# Reading a nanobody's interface with avidin, swap by swap

The starting design was a nanobody modelled against avidin from Mesorhizobium, with all three of its binding loops, the CDRs, resting on the target.

Target sequence: MFSWKGTWRNQYGSVVIIDDDSEGLIRGVFKTALPDSSFSGMEVPLHGAAHGDVIGFTSAASGKTGPAAVSYTGIFRDGKIEMLWHTVAGLALSAEAEGEPAKLTTVGTWRAFGTSLDTFERVD

Starting nanobody: QLQLVESGGGLVQAGGSMRLSCAASRNGNFDYMGWHRQAPGKQRELVAKIDVWSADYADSVKGRFTISRDNTKNTVYLQMNSLKVEDTAVYYCAAIGAHLGMEYWGQGTQVTVSS

Structure prediction before any mutation:
């Protein structure tokens, strides 16, 4: 029987480590490989659910830019998880004028949400 | 540091067309790219944005402007048709890095529409 447990790596090198999939409940951690991410250098807990070949889970934590949430929905297909993930945060670090450090800024609703497509492959 | 560089601005007659380009200085992983504009004495406003699903436009430019993206070159374009004098502004490219990444802005490019 298929199990979600293990380490899954996406196209950027970020990992989802699923520790438990008992009774369709998902627990684990997310670690981004992206140095510009608010979550860079963090191991962020995730929780969710799975049924058959579909999975969904969420993380919420305070990163470099303050509170943020990430949700994921995915489907196991052809040996991979095709994953759609959504983010929300009210603050961002902005790369402004040359020679000045990035500034923490409030972002309006139109830019508070992000969406990405990821492909995860099992690596263990 | 990653930077966005706009090009393609200039002077154009009303009713004409112009294409803006915005390229990242190195490969970036962006969830979102878009265009904003700021006319003299006004606040910066969203013109168009594009993500993995769709493009969205300000009501004032719908049907006249088209945003498109070439992810292989980390480049976003704004095709502006049927230009009006009120489209005169500095146009800024913006992008947001993947997975709660940083917000990046370009330096802006002037678009001037003469009657």
């Amino acid at each position: 029987m298929f199990s979600w447990k293990g380490t899954w790596r996406n196209q950027y090198g970020s990992v989802v480590i699923i520790d438990d999939d008992s009774e369709g409940l998902i627990r684990g951690v997310f670690k981004t490989a992206l140095p510009d991410s608010s979550f860079s250098g963090m191991e962020v807990p995730l929780h969710g659910a799975a049924h058959g070949d579909v999975i969904g889970f969420t993380s919420a934590a305070s990163g470099k830019t303050g509170p943020a949430a990430v949700s994921y929905t995915g489907i196991f297909r052809d040996g991979k998880i095709e994953m759609l993930w959504h983010t929300v945060a009210g603050l961002a670090l902005s790369a402004e004028a040359e020679g000045e450090p990035a500034k923490l800024t409030t972002v309006g609703t139109w830019r508070a949400f992000g969406t990405s497509l990821d492909t995860f492959e099992r690596v263990d | 540091q990653l930077q966005l560089v706009e090009s393609g601005g200039g002077l154009v007659q009303a009713g004409g067309s112009m294409r803006l380009s915005c390229a990242a200085s190195r490969n970036g992983n962006f969830d979102y790219m878009g265009w904003h504009r700021q006319a003299p004495g006004k606040q910066r406003e969203l013109v168009a944005k594009i993500d993995v699903w769709s493009a969205d436009y300000a009501d004032s430019v719908k049907g006249r402007f088209t945003i498109s993206r070439d992810n292989t070159k980390n480049t976003v374009y704004l095709q502006m048709n049927s230009l009006k004098v009120e489209d005169t502004a500095v146009y800024y490219c913006a992008a947001i890095g993947a997975h709660l990444g940083m917000e990046y802005w370009g330096q802006g490019t002037q678009v001037t529409v003469s009657s």

Residues are numbered sequentially along each chain, not by an antibody scheme. In CDR3, H99 reached the target's W85, Y104 hydrogen-bonded to target D36, and E103 formed a salt bridge with target R111. CDR2 lay against the target strand carrying T115, while CDR1 and framework residues helped surround target W110.

Every structure and outcome here was computed, and none was measured. Each candidate was built on the running best, and its swaps were kept only if it ranked higher.

## 1. I96L, A98V and G101R

Predicted engagement of the target waned with I96L, A98V and G101R. In CDR3, I96 had leaned on target R111, while A98 and G101 only grazed the surface. The variant could not be placed reliably. Enlarging two small residues may have crowded the loop, but no single swap could be blamed.

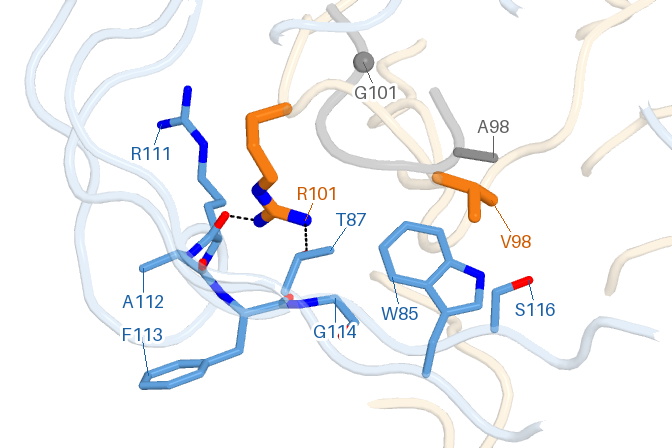
G101R and A98V near target W85, T87 and R111, with old side chains gray, new ones orange and target residues blue. The close-ups each come from a single predicted structure, whose polar contacts are dashed; the text counts only contacts that most of the models share.

## 2. G101I

In the presence of G101I, modelled binding appeared diminished. The glycine had skimmed the target's D36 and S37, and the isoleucine version had no dependable pose. Glycine takes little room and permits unusual backbone angles, either of which CDR3 may have needed.

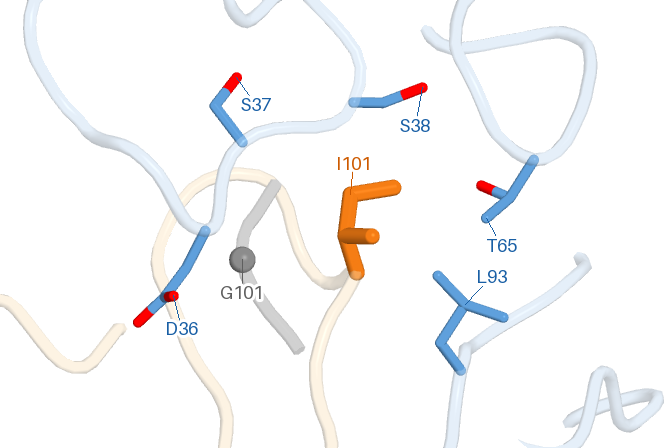
G101I beside target D36, S37 and S38.

## 3. W53P, E103Q and Y104L

The predicted effect of W53P, E103Q and Y104L on binding was negative. The swaps removed a ring lying against target L84 and T115, the charge paired with target R111, and a hydrogen-bonding partner for target D36. Any of these losses could have mattered, and no trustworthy structure emerged to separate them.

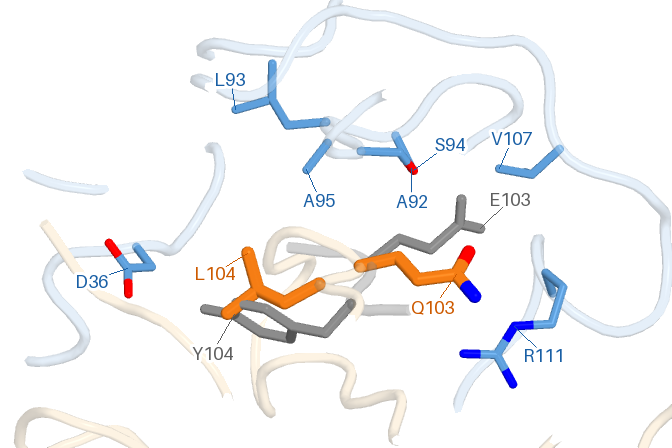
E103Q and Y104L with target D36, S94 and R111.

## 4. I96Y

When the binder was modified through I96Y, its predicted affinity held about steady. Tyrosine rested against the target's R111 just as isoleucine had. This CDR3 position seemed to have room for a ring without profiting from one, so isoleucine stayed.

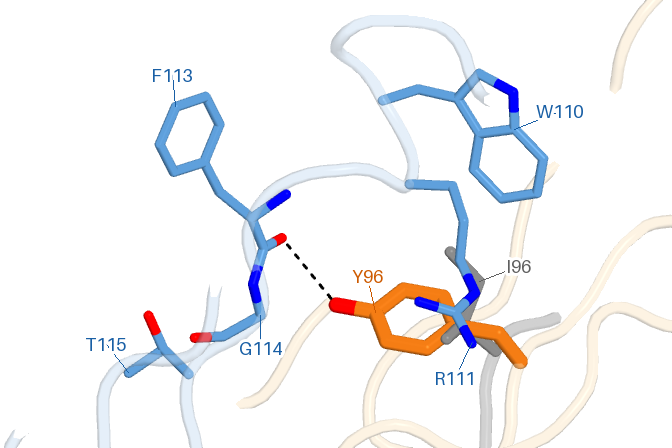
I96Y near target W110 and R111.

## 5. N29D

For N29D, the computed binding call was essentially unchanged relative to the running best. In CDR1, aspartate kept asparagine's contact with target Y12 and added a hydrogen bond to it. The cost of drawing a charge out of water may have offset that bond, and the swap was dropped.

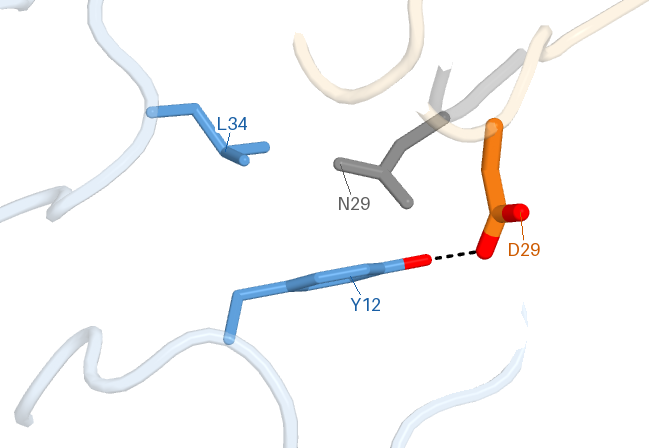
N29D with target Y12 and L34.

## 6. L100V, M102Y and Y104L

Modelled engagement by the L100V, M102Y and Y104L variant weakened. L100 had nestled among the target's F39, A68, V70 and T87, M102 had touched its D36, L93 and A95, and Y104 had bonded to D36. With no reliable pose, valine's shorter reach, tyrosine's bulk and leucine's lack of a polar group all remained possible causes.

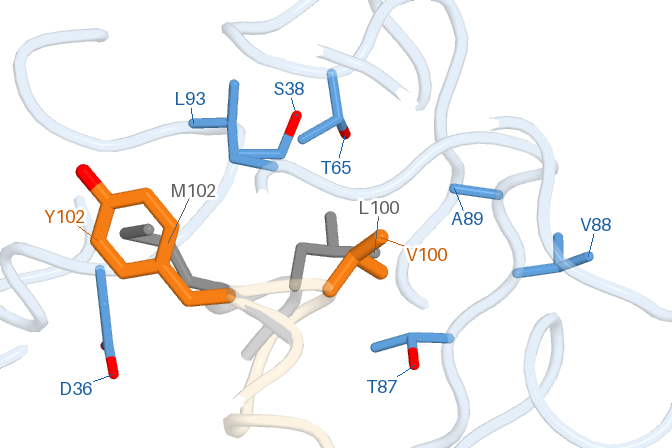
L100V and M102Y among target D36, T87 and L93.

## 7. L100Y

With L100Y present, predicted binding appeared largely unaffected. The backbone hydrogen bond to target S38 survived. The side chain traded the target's F39, A68 and V70 for T65, A89 and a bond to the L91 backbone. The exchange seemed roughly even, and the starting design remained the running best.

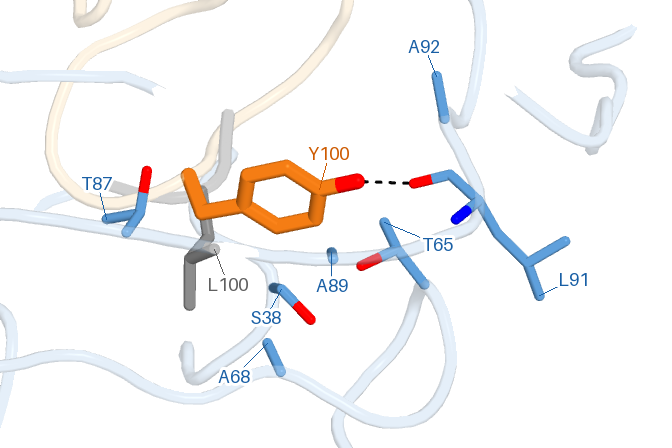
L100Y with target T65, T87, A89 and L91.

## 8. G101L

The computed effect of G101L on binding was negative. Glycine had sat lightly against target D36 and S37, and the leucine variant found no convincing placement. Leucine branches farther from the backbone than isoleucine, so the trouble was probably broader than one side chain's shape.

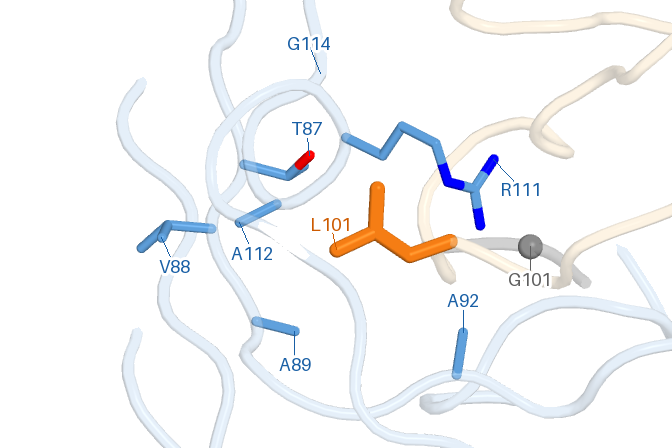
G101L, laid onto the earlier design's pose, near target T87, V88 and A89.

## 9. Y104H

Y104H modified the end of CDR3, and predicted affinity rose sharply. Histidine kept the hydrogen bond to target D36 but gave up tyrosine's contact with target A95, and the nanobody shifted. Binder N29 gained hydrogen bonds to the target's S116 and D118, while binder D31 lost its bond to S116 and met target W85.

The smaller polar ring may have let the binder settle more favorably while still holding D36. This candidate became the running best.

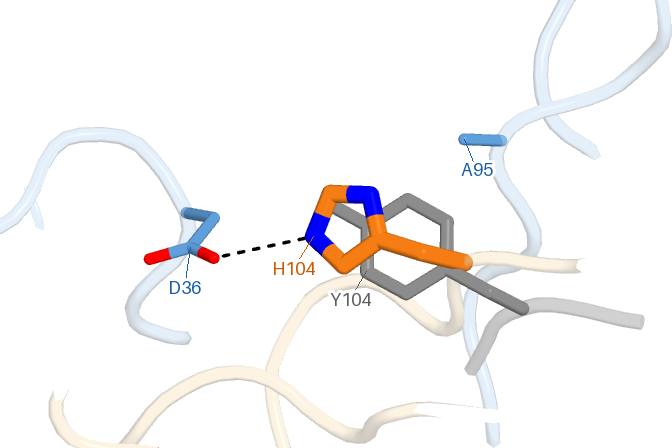
Y104H beside target D36 and A95.

## 10. D31S

The binding prediction for D31S improved on the running best. Both residues touched the target's W85 and G114 and made a backbone hydrogen bond with its T115, so the local contacts did not explain the gain. A small neutral side chain may be easier to bury beside tryptophan than a carboxylate. Serine was carried forward.

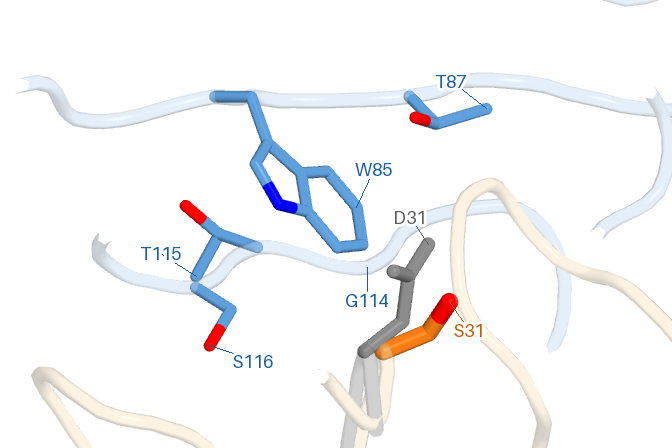
D31S against target W85, G114 and T115.

## 11. M102F

Predicted engagement by the M102F variant persisted about unchanged. Phenylalanine preserved the backbone bond with target D36 and the contact with target L93, leaving the target's A102 to lean on D36. One large hydrophobic residue apparently stood in for another, and methionine was retained.

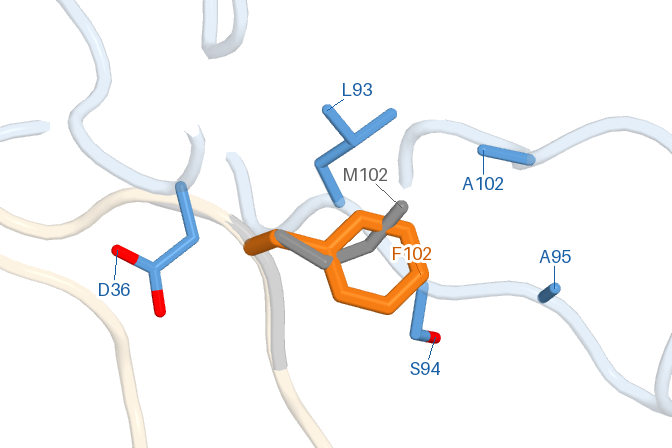
M102F with target D36, L93 and A102.

## 12. G28S, W53L and M102F

In the presence of G28S, W53L and M102F, modelled binding appeared enhanced. S28 in CDR1 only brushed the target, as glycine had. L53 in CDR2 kept tryptophan's contact with target L84 and added T115, while F102 spread across the target's D36, K64, T65 and L93. Framework Y92 gained a hydrogen bond to target E98, although binder R26 lost a salt bridge to target D36.

Since M102F alone had been neutral, the gain probably needed at least one of its companions. All three entered the running best.

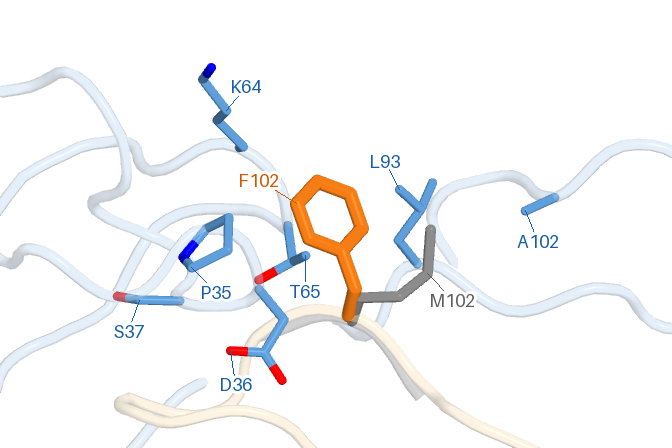
M102F among target D36, K64, T65 and L93.

## 13. S31D

The effect of S31D on predicted binding was negative. Aspartate kept the backbone bond to target T115 but lost serine's contact with target W85. Echoing candidate 10, this suggested that a negative charge suited the spot less well, and serine stayed.

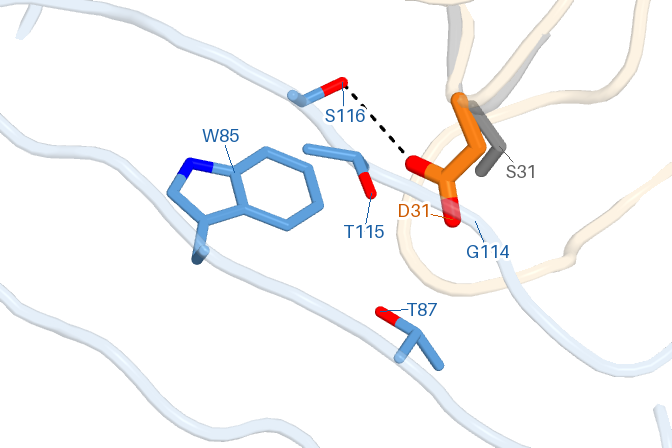
S31D near target W85, G114 and T115.

## 14. A98G, F102V and H104Y

With CDR3 modified through A98G, F102V and H104Y, expected affinity fell steeply. Glycine lost alanine's contact with target W85 and its backbone bond to target S38, bonding to neighboring S37 instead. Valine fell short of the target's K64 and T65. Tyrosine still held target D36, but binder N29 lost its bond to target S116. Undoing Y104H plausibly contributed, though its share could not be isolated.

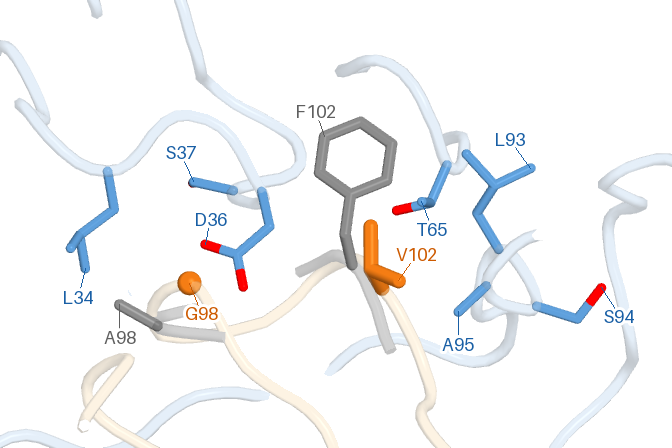
F102V and A98G with target D36, S37 and L93.

## 15. A98V

For A98V, the computed binding call was much weaker than for the running best. Valine lay against the target's Y12 and S116, giving up W85 and the backbone bond to S38. Its CDR3 neighbors suffered too: H99 lost a hydrogen bond to target Y72, and L100 lost one to target T65. Two extra methyl groups seemed enough to unseat this stretch of loop.

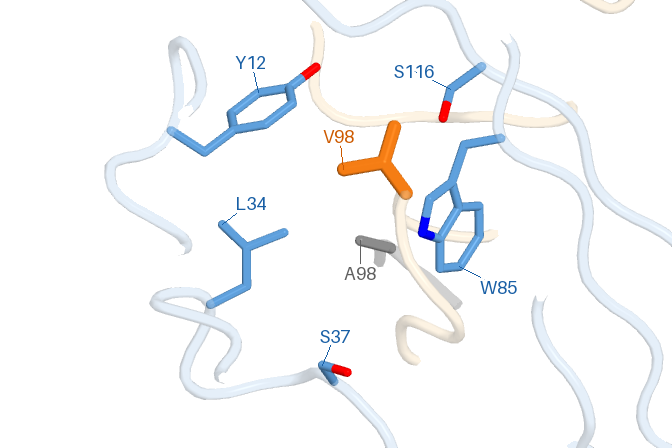
A98V among target Y12, W85 and S116.

## 16. V52N, G97Y and F102N

Predicted engagement waned greatly in the V52N, G97Y and F102N variant. V52 had lain along the target strand from T115 to L117, F102 had covered target L93 and nearby loops, and G97 had just reached target D36. The new pose was too uncertain to read. Making two hydrophobic contacts polar could have hurt, as could forcing a ring into glycine's place.

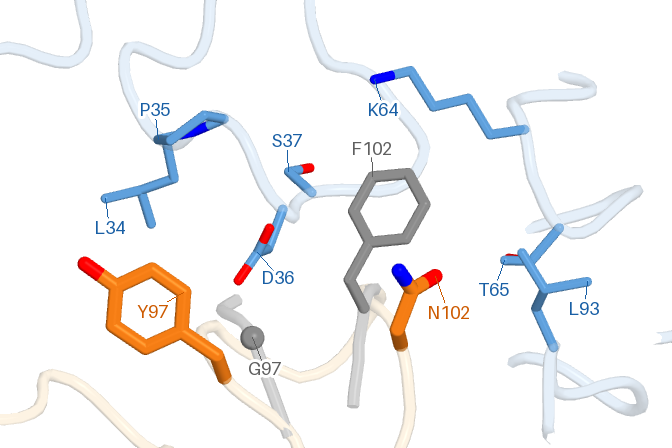
F102N and G97Y near target D36, K64 and L93.

## 17. F30Y, Y32A and D51S

With F30Y, Y32A and D51S present, modelled binding appeared greatly diminished. Binder position 30 remained marginal to the interface, alanine lost Y32's glancing contact with target R111 and F113, and serine loosened D51's contact with target T115.

These modest changes hardly explained so large a drop. Binder D56 and A58 also came away from target W110, so the original residues may have helped hold the loops in shape.

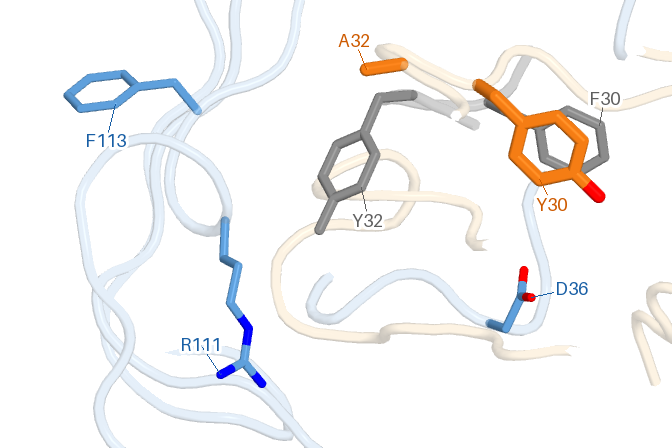
F30Y and Y32A with target D36, R111 and F113.

## 18. N29L, V52A and A98G

The computed effect of N29L, V52A and A98G on binding was strongly negative. Leucine still touched target Y12 and W85 but could not replace asparagine's hydrogen bonds to target S116 and D118. A52 kept valine's strand contacts and added a backbone bond, while G98 again let go of target S38 and W85. The contacts pointed toward binder positions 29 and 98 without separating them.

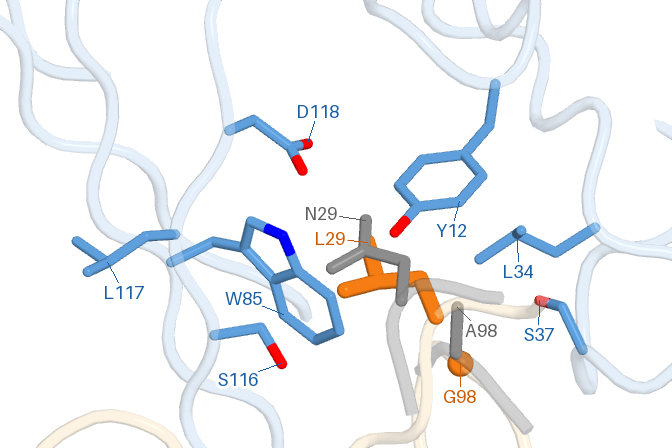
N29L and A98G among target Y12, W85, S116 and D118.

## 19. G101Y

Once the binder was modified through G101Y, its predicted affinity fell sharply. Glycine had skirted the target's D36, S37, S38 and T65, and tyrosine yielded no credible pose. As with isoleucine and leucine, a bulky residue seemed incompatible with this part of CDR3.

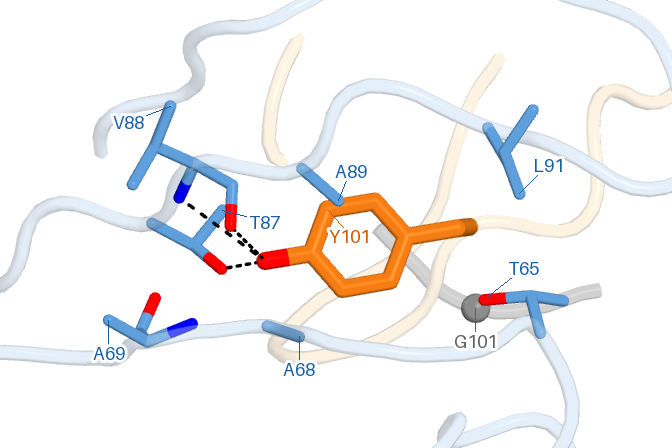
G101Y near target T65, A68 and T87.

## The best design

Candidate 12 ranked best overall, far above the start, with a confidently predicted interface. It carried G28S, D31S, W53L, M102F and Y104H.

Final nanobody: QLQLVESGGGLVQAGGSMRLSCAASRNSNFSYMGWHRQAPGKQRELVAKIDVLSADYADSVKGRFTISRDNTKNTVYLQMNSLKVEDTAVYYCAAIGAHLGFEHWGQGTQVTVSS

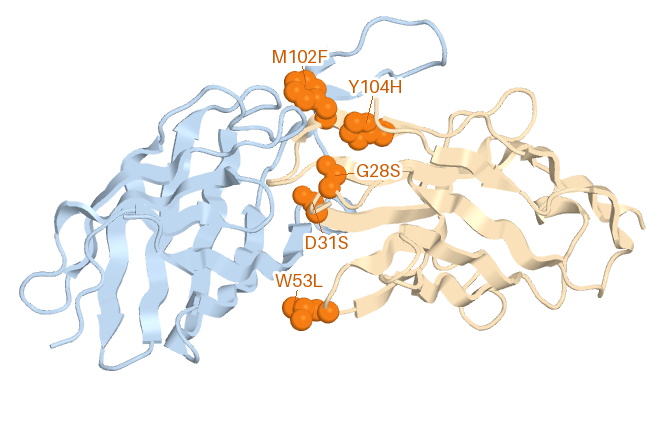
The whole final complex, with the target pale blue, the binder pale orange and side chains that differ from the start as orange spheres.

## What this target wants from a binder

The predictions favored a CDR3 fitted closely to the target's D36 to S38 loop. Histidine at binder position 104, bonded to target D36, gave the largest single-swap gain. H99 sat among the target's F39, V70 and W85, and E103 paired with its R111, though neither was varied alone. Large hydrophobic or aromatic side chains suited binder positions 100 (leucine or, in the starting pose, tyrosine) and 102 (methionine or phenylalanine).

Along the target's strands, the favored binder offered neutral serine at 31, a hydrogen-bonding side chain at 29, and compact hydrophobic residues at 52 and 53, that last pair judged only from combined swaps. Its L46, K49, D56 and A58 gathered around target W110.

The predictions argued against aspartate at binder position 31, against changing F30, Y32 and D51 together, and most consistently against enlarging A98 or G101. Even where those small residues hardly met the target, they seemed to let their neighbors reach it.